Student: The target is SdhE, a bacterial FAD assembly factor, and the binder is a 68-residue minibinder.

Target sequence: MSRFHNSYYKVLDLTDLKKKTLWQCRRGLWELDAILTPFVENHFQNLDINQQNLLIKLLSYEDIDIFDILVTKKQVDLDNEMTKLVNLILSKHLETTKESI

Starting binder: SEREYLFRRMIANTMEIFREYLELNDVEDFSPDGKRALEIFNIMERYGIDDPERAIEFYKLVRRLQQQ

Modelled complex:
């Protein structure tokens, strides 16, 4: 068997991972869903594996903590890689709000 | 306070998420997490959010169900 057999099993996780990630964007605070759901719908496939894992880690946080990261922007001791992801999420959110009618 | 309002809003919306989960899934197929979440959901539906620790447990259970 070729290495495509092993690669196929790992690649299949990506499509399922996006769907699971979209489900995790359904939050207890509406403001979070409004930022996170469009980001995942439009940009998840453009993230590298490390960024996808960081996003999944961000989504594992409690809603009030994510609210303080994305909405109030009070920052809660984020490491550099998470900060980069948060800034990307916020920049894409800003692009979306400017383009909506 | 504003933080208590956010917390209560978060729990209420999590209960709504779980209500939708109940509509889409048969209780007989629930995992242990799903069954425990249902127990707490029924308490909160009947008596309100009267125990913050139980409400946080429910929240975490629903979050875990969402990861599956």
């Amino acid at each position: 068997m070729s290495r495509f057999h092993n690669s196929y099993y790992k690649v299949l996780d990506l499509t399922d991972l996006k769907k699971k990630t979209l489900w995790q964007c359904r939050r207890g605070l509406w403001e979070l869903d409004a930022i996170l759901t469009p980001f995942v719908e439009n940009h998840f496939q453009n993230l590298d594996i490390n960024q996808q894992n960081l996003l999944i880690k961000l989504l594992s946080y409690e809603d009030i903590d994510i609210f303080d990261i994305l909405v109030t922007k009070k920052q809660v001791d984020l490491d550099n890689e998470m900060t980069k992801l948060v800034n990307l999420i916020l920049s894409k959110h800003l692009e979306t709000t400017k383009e909506s009618i | 306070s504003e933080r208590e309002y956010l917390f209560r809003r978060m729990i209420a919306n999590t209960m709504e998420i779980f209500r939708e989960y109940l509509e889409l899934n048969d209780v007989e197929d629930f995992s242990p997490d799903g069954k425990r979440a249902l127990e707490i959901f029924n308490i909160m539906e009947r008596y309100g959010i009267d125990d913050p620790e139980r409400a946080i447990e429910f929240y975490k259970l629903v979050r875990r169900l969402q990861q599956q």

What is the site like?

Tutor: It spans helices and loops in two stretches of the target. One includes Trp23, Arg26, Gly28, Leu29 and Glu31, while the other mixes acidic Glu62, Asp63 and Asp68 with hydrophobic Ile64 and Phe67. The binder meets them with helices 1 and 3. Every structure and every effect on binding here comes from computation, not experiment. Each step is compared with the incumbent, the best design up to that point.

Student: The first substitution is Asn13Arg, in helix 1. The asparagine rests against the target's Gly28 and hydrogen-bonds to its backbone. What happens?

Tutor: Predicted affinity increases, and this becomes the incumbent. Arg13 forms a salt bridge with the target's Asp33, hydrogen-bonds to the backbone of Arg27 and lies along Gly28, Leu29 and Trp30. Its reach and charged tip probably outweigh the cost of approaching the target's positive Arg26.

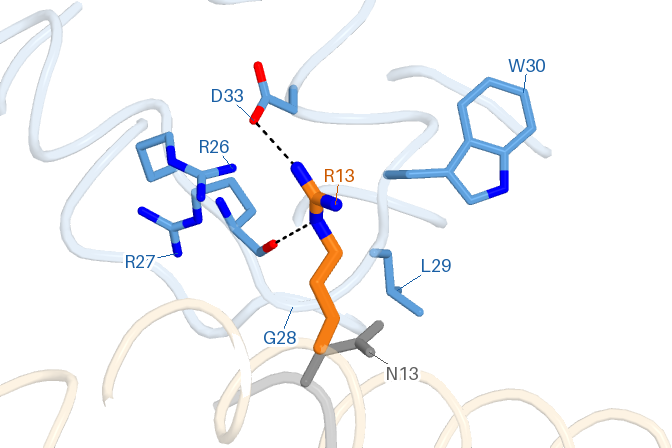
Asn13Arg, with the old side chain in gray, the new one in orange, and target residues Arg26 to Trp30 and Asp33 in blue. Here and below, any dashes link polar atoms that lie close in one sampled model; the text follows the consensus of the predictions, so the two can differ.

Student: Met10, also in helix 1, nestles against the target's Gly28, Leu29, Asp63 and Ile64. What about Met10Phe?

Tutor: That variant is predicted to bind far worse. No reliable bound arrangement emerges, so I can only infer that a rigid ring fits poorly where flexible methionine settles between the two stretches.

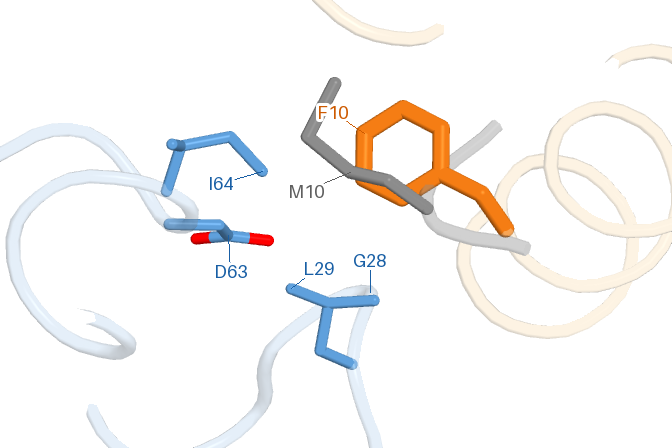
Met10Phe, with target residues Gly28, Leu29, Asp63 and Ile64.

Student: Arg13Val replaces the arginine that runs along the target's loop to Asp33. How does it fare?

Tutor: It is expected to reduce affinity greatly, and the binder's placement becomes uncertain. Short, branched valine presumably cannot span the loop, and its side chain offers neither a hydrogen bond nor a charge.

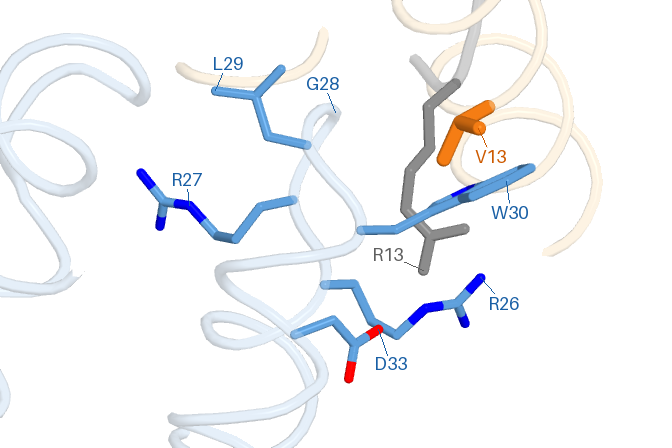
Arg13Val beside the target's Arg26 to Trp30 and Asp33.

Student: Near the start of helix 1, Arg3 pairs with the target's Asp68 but also sits near its positive Lys74. What does Arg3Leu do?

Tutor: Predicted affinity is essentially unchanged, and the incumbent keeps Arg3. Leu3 makes no lasting contact. The binder's Leu6 also loses the target's Phe67, and Met10 loses the target's Leu29 and Asp63. Relief from the repulsion with Lys74 may offset some of this, though the contacts don't fully explain the tie.

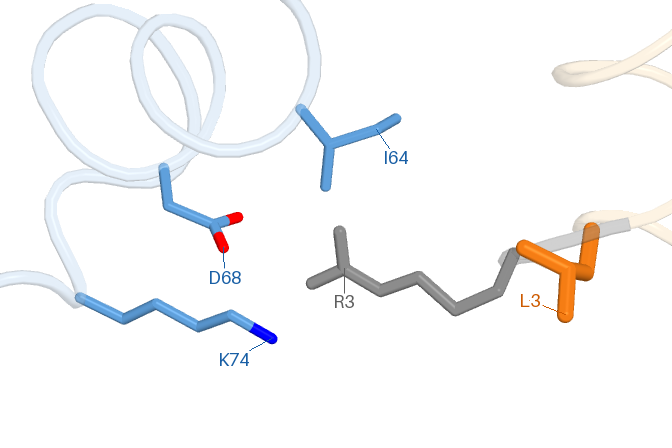
Arg3Leu, with target residues Ile64, Asp68 and Lys74.

Student: Its neighbor Glu2 has no persistent contact with the target. What comes of Glu2Trp?

Tutor: Predicted affinity decreases, and the complex can't be modelled with confidence. With no contact to lose, the cause is unclear. Glutamate often stabilizes the start of a helix, which might matter here.

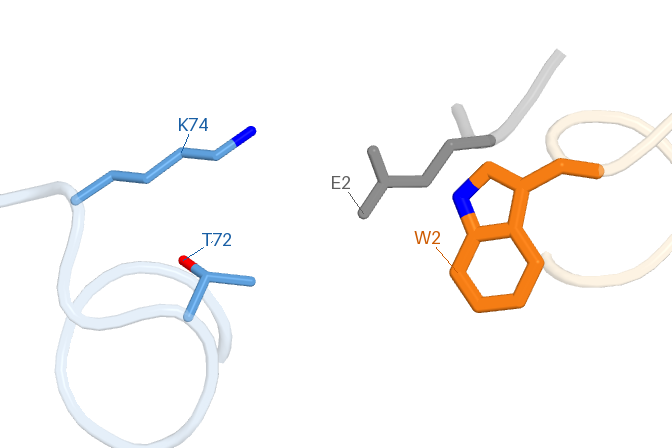
Glu2Trp, with the target's Thr72 and Lys74.

Student: Met10Lys puts a different flexible chain at the position touching the target's Gly28, Leu29, Asp63 and Ile64. What is the prediction?

Tutor: Predicted affinity decreases sharply, with no dependable binding geometry. Although Asp63 is close, placing a charge against Leu29 and Ile64 is probably costly. Taken with phenylalanine, this suggests the position needs a side chain both pliable and nonpolar.

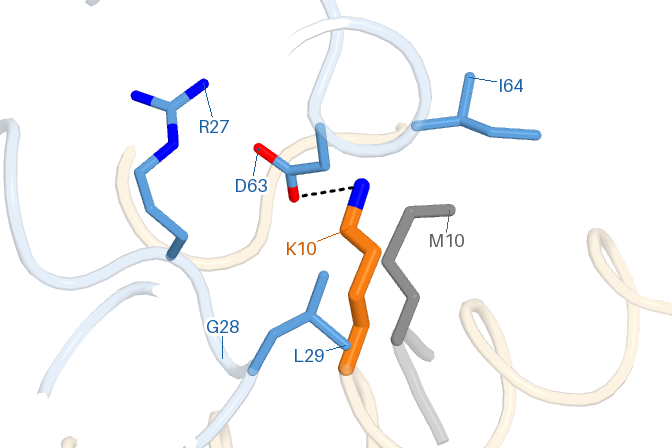
Met10Lys among target residues Arg27, Gly28, Leu29, Asp63 and Ile64.

Student: In helix 3, Gln66 leans on the target's Trp23, hydrogen-bonds to it through its own backbone, and also bonds to the target backbone at Trp23 and Arg26. And Gln66Lys?

Tutor: It is predicted to bind about equally well, so Gln66 stays. Lysine keeps those contacts except the bond to Trp23's backbone, and comes near the target's positive Arg27. Meanwhile the binder's Arg63 trades a hydrogen bond to the backbone of target Leu59 for a salt bridge with Glu62. The gains and losses seem to cancel.

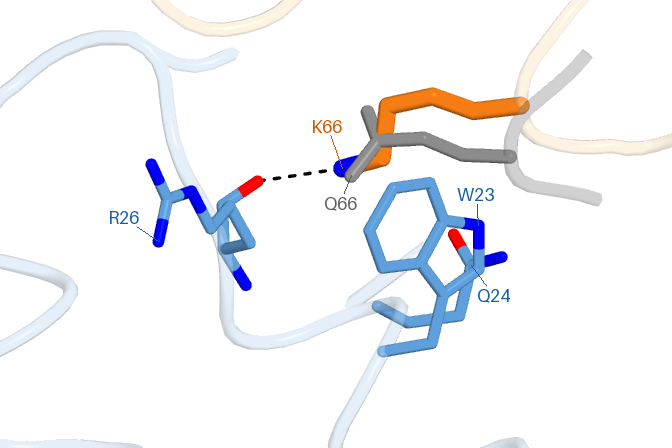
Gln66Lys, with target residues Trp23, Gln24 and Arg26.

Student: Tyr59, in the same helix, presses against the target's Asp63 and hydrogen-bonds to both its side chain and its backbone. How does Tyr59His compare?

Tutor: It is expected to reduce affinity. Histidine retains the bond to the Asp63 side chain but loses the backbone bond and the packing. Tyrosine's longer reach likely lets it do these jobs together.

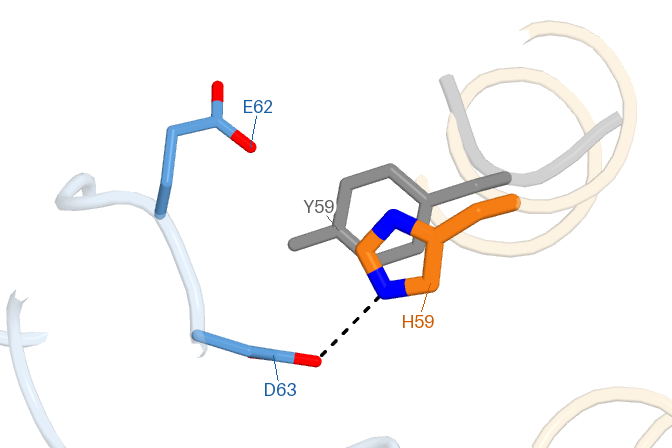
Tyr59His next to the target's Glu62 and Asp63.

Student: Arg9 in helix 1 touches the target's Leu29 and forms a salt bridge with Glu31. What follows from Arg9Met?

Tutor: The design is predicted to bind worse, and its position on the target is unresolved. Methionine could plausibly supply the nonpolar contact, but it cannot pair with Glu31, so the missing charge is the likely cause.

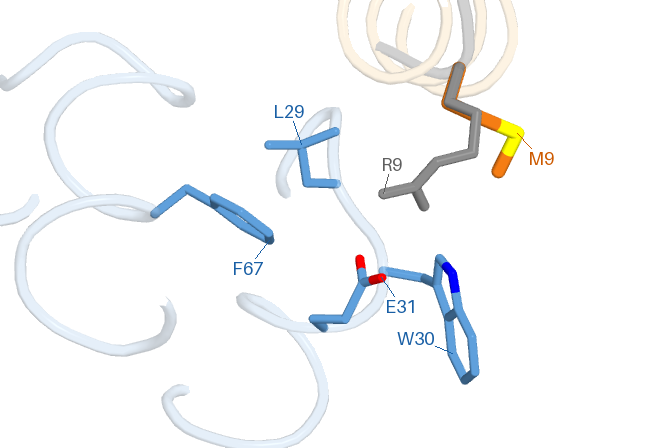
Arg9Met, with target residues Leu29, Trp30, Glu31 and Phe67.

Student: A helical turn away, Leu6 sits against the target's Leu29 and Phe67. What does Leu6Met give?

Tutor: Predicted affinity decreases. Met6 holds on to Leu29 but not Phe67. The binder's Arg3 loses its contacts with the target's Asp68 and Lys74, and Met10 loses Asp63, although the binder's Tyr21 now meets the target's Trp23. The change in shape may shift how helix 1 lies.

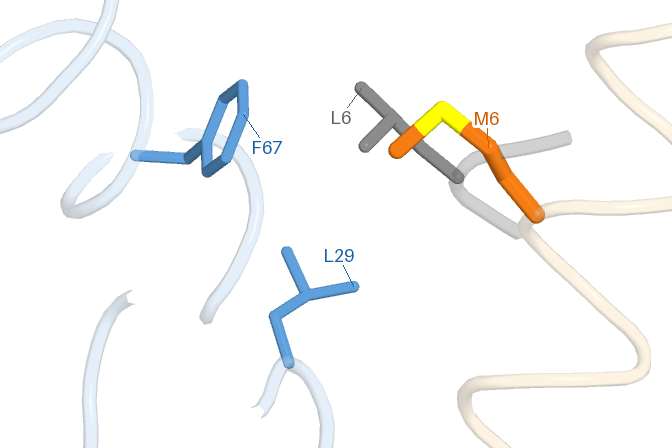
Leu6Met beside the target's Leu29 and Phe67.

Student: Arg3Gln puts a neutral, polar residue where arginine sits by the target's Asp68 and Lys74. How does this step turn out?

Tutor: This variant is predicted to bind worse. Gln3 finds no stable partner, Leu6 loses the target's Phe67, and Met10 loses the target's Asp63. Leucine gives up the same salt bridge with no clear penalty, so that loss alone can't be the explanation. Perhaps leucine compensates by favoring the helix more strongly.

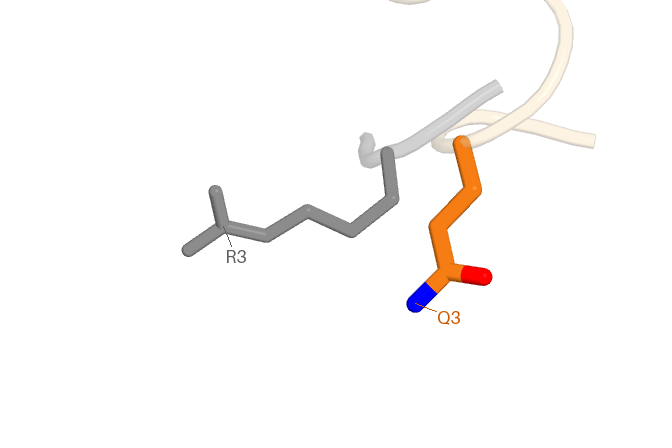
Arg3Gln, with the old binder laid onto the new pose and no target residue near enough to be drawn.

Student: What about Leu6Lys, at the position contacting the target's Leu29 and Phe67?

Tutor: It is expected to reduce affinity severely, and no trustworthy picture of the complex remains. Both partners are hydrophobic, so lysine would probably have to shed water from its charged tip for little in return.

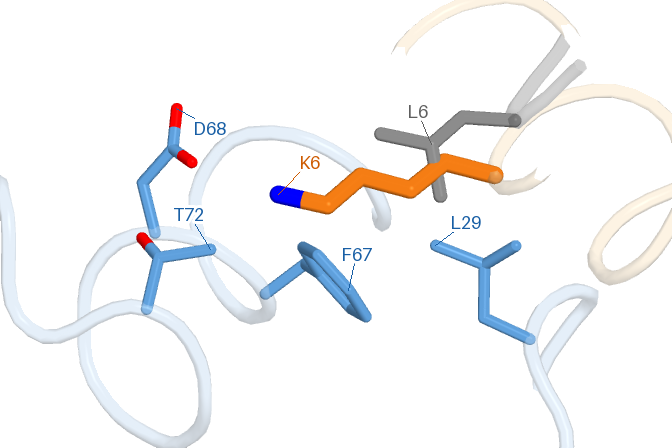
Leu6Lys laid onto the earlier design's pose, with target residues Leu29, Phe67, Asp68 and Thr72.

Student: Arg13Tyr brings an aromatic ring to where arginine covers the target's Gly28, Leu29 and Trp30 and reaches Asp33. What then?

Tutor: Predicted affinity decreases, though less steeply than with valine. The bound geometry is uncertain. Tyrosine might preserve some contact along the loop, but it cannot replace the salt bridge.

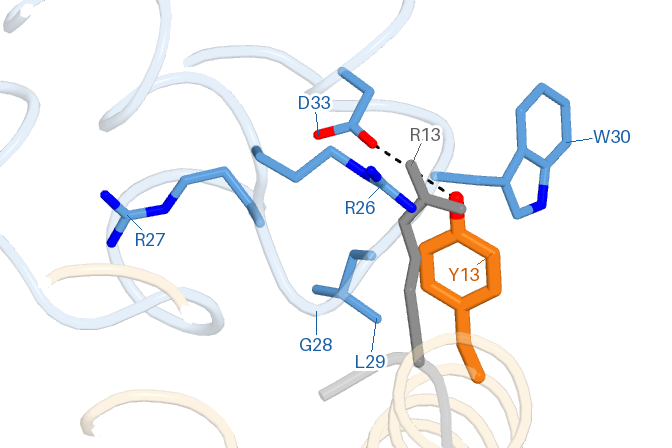
Arg13Tyr, with target residues Arg26 to Trp30 and Asp33.

Student: Leu6Val keeps a branched, nonpolar residue facing the target's Leu29 and Phe67. How does it do?

Tutor: It is predicted to bind worse, without a well-defined placement. Valine is shorter than leucine and less at home in a helix, and either could weaken the fit against this patch.

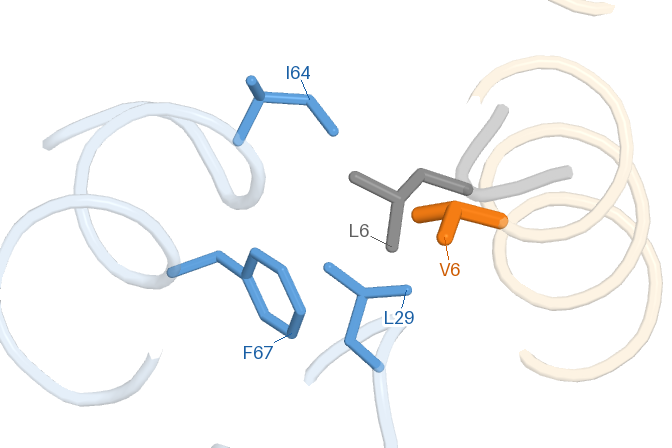
Leu6Val near the target's Leu29, Ile64 and Phe67.

Student: Arg13Glu reverses the charge at a position close to both Arg26 and Asp33 of the target. Which way does it go?

Tutor: Predicted affinity decreases greatly, and the binder has no convincing position. Glutamate might seem a partner for Arg26, but it would repel Asp33 and cannot donate a hydrogen bond to the target's Arg27 backbone. Those effects appear to dominate.

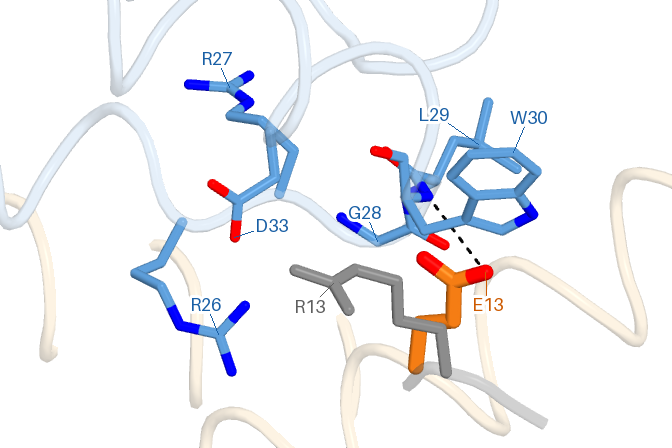
Arg13Glu alongside target residues Arg26 to Trp30 and Asp33.

Student: And Leu6Tyr, putting a ring where leucine meets the target's Leu29 and Phe67?

Tutor: That design is predicted to bind much worse, with no contacts I can describe reliably. Tyrosine is probably too bulky, and its hydroxyl may be poorly accommodated. Methionine, lysine, valine and tyrosine all fall short, suggesting that leucine's shape matters as well as its hydrophobicity.

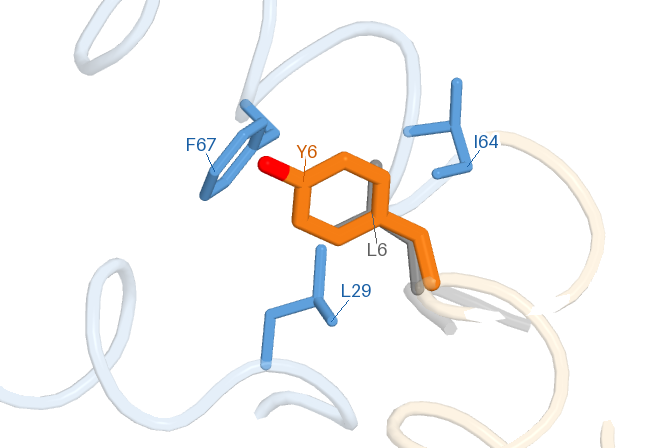
Leu6Tyr, with target residues Leu29, Ile64 and Phe67.

Student: Arg13Leu offers a hydrophobic side chain to the target's Leu29 and Trp30, in place of the arginine that touches them and pairs with Asp33. What is the result?

Tutor: It is expected to reduce affinity by a wide margin, again leaving the binding mode unsettled. Nonpolar contact alone seems insufficient. Of the residues tried here, only arginine combines length, hydrogen-bond donors and a positive charge.

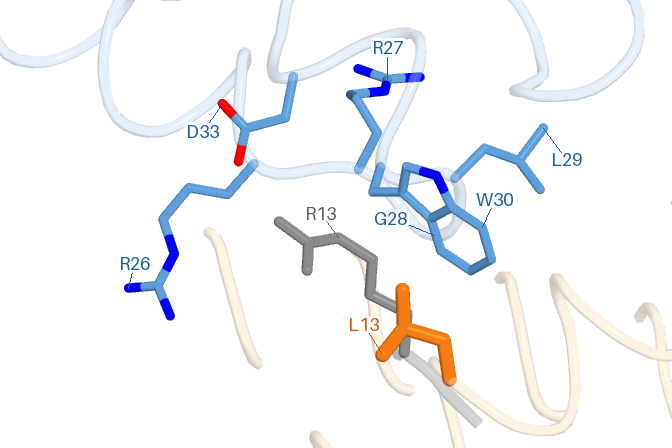
Arg13Leu beside the target's Arg26 to Trp30 and Asp33.

Student: Lys60, in helix 3, makes no consistent contact with the target. What does Lys60Arg change?

Tutor: The variant is predicted to bind far better and becomes the incumbent, now Asn13Arg + Lys60Arg. Arg60 forms a salt bridge with the target's Glu62. Since the charge is the same, the gain probably comes from geometry: arginine reaches slightly farther, and its flat guanidinium group pairs well with a carboxylate.

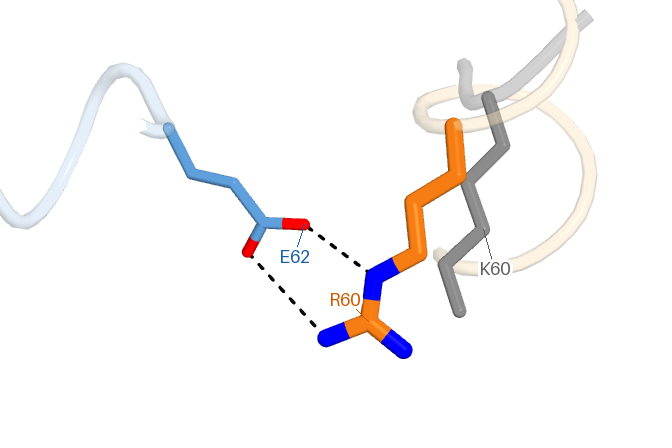
Lys60Arg, with the target's Glu62.

Student: The binder's Val62, also in helix 3, has no regular partner on the target. What about Val62Phe?

Tutor: It is expected to enhance affinity greatly, and it joins the incumbent. Phe62 settles against the target's Trp23, and the binder's Tyr21, from helix 1, now touches that tryptophan too. The larger side chain likely bridges a gap that valine cannot, forming an aromatic cluster.

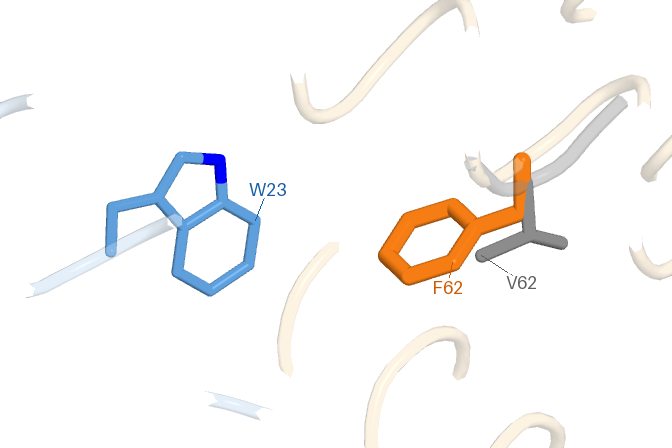
Val62Phe, with the target's Trp23.

Student: Which design is best overall?

Tutor: Asn13Arg + Lys60Arg + Val62Phe. It is predicted to bind far better than the starting binder, and its interface is modelled with confidence.

Final binder: SEREYLFRRMIARTMEIFREYLELNDVEDFSPDGKRALEIFNIMERYGIDDPERAIEFYRLFRRLQQQ

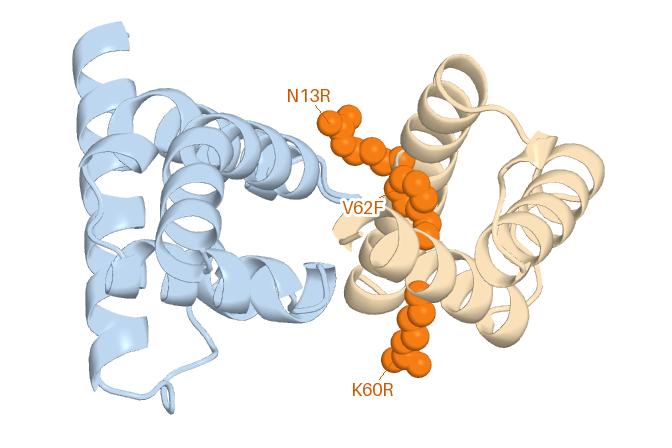
The whole final complex, with the target in pale blue, the binder in pale orange, and the side chains from Asn13Arg + Lys60Arg + Val62Phe as orange spheres.

Student: So what does this target want from a binder?

Tutor: On helix 1, the predictions favor a closely fitted nonpolar center flanked by charges. Leu6 and Met10 cover the target's patch of Leu29, Ile64 and Phe67, while Arg9 and Arg13 reach its Glu31 and Asp33, with Arg13 also following the loop and bonding to its backbone.

On helix 3, they favor tyrosine at 59 for hydrogen bonds to the target's Asp63, arginine at 60 for its Glu62, and an aromatic ring at 62 for its Trp23. The binder's Ile17, Glu20, Tyr21 and Arg63 also make contacts, but no substitution tests them. There is some latitude at the ends, where leucine at 3 or lysine at 66 leaves predicted affinity about level, although glutamine at 3 and tryptophan at 2 reduce it.

The predictions argue against lysine or bulky rings at 6 and 10, against even modest reshaping of Leu6, against shortening Tyr59 to histidine, and against removing the positive charge at 9 or 13. The largest predicted gains come from keeping those contacts and giving idle positions nearby side chains that can reach a matching partner on the target.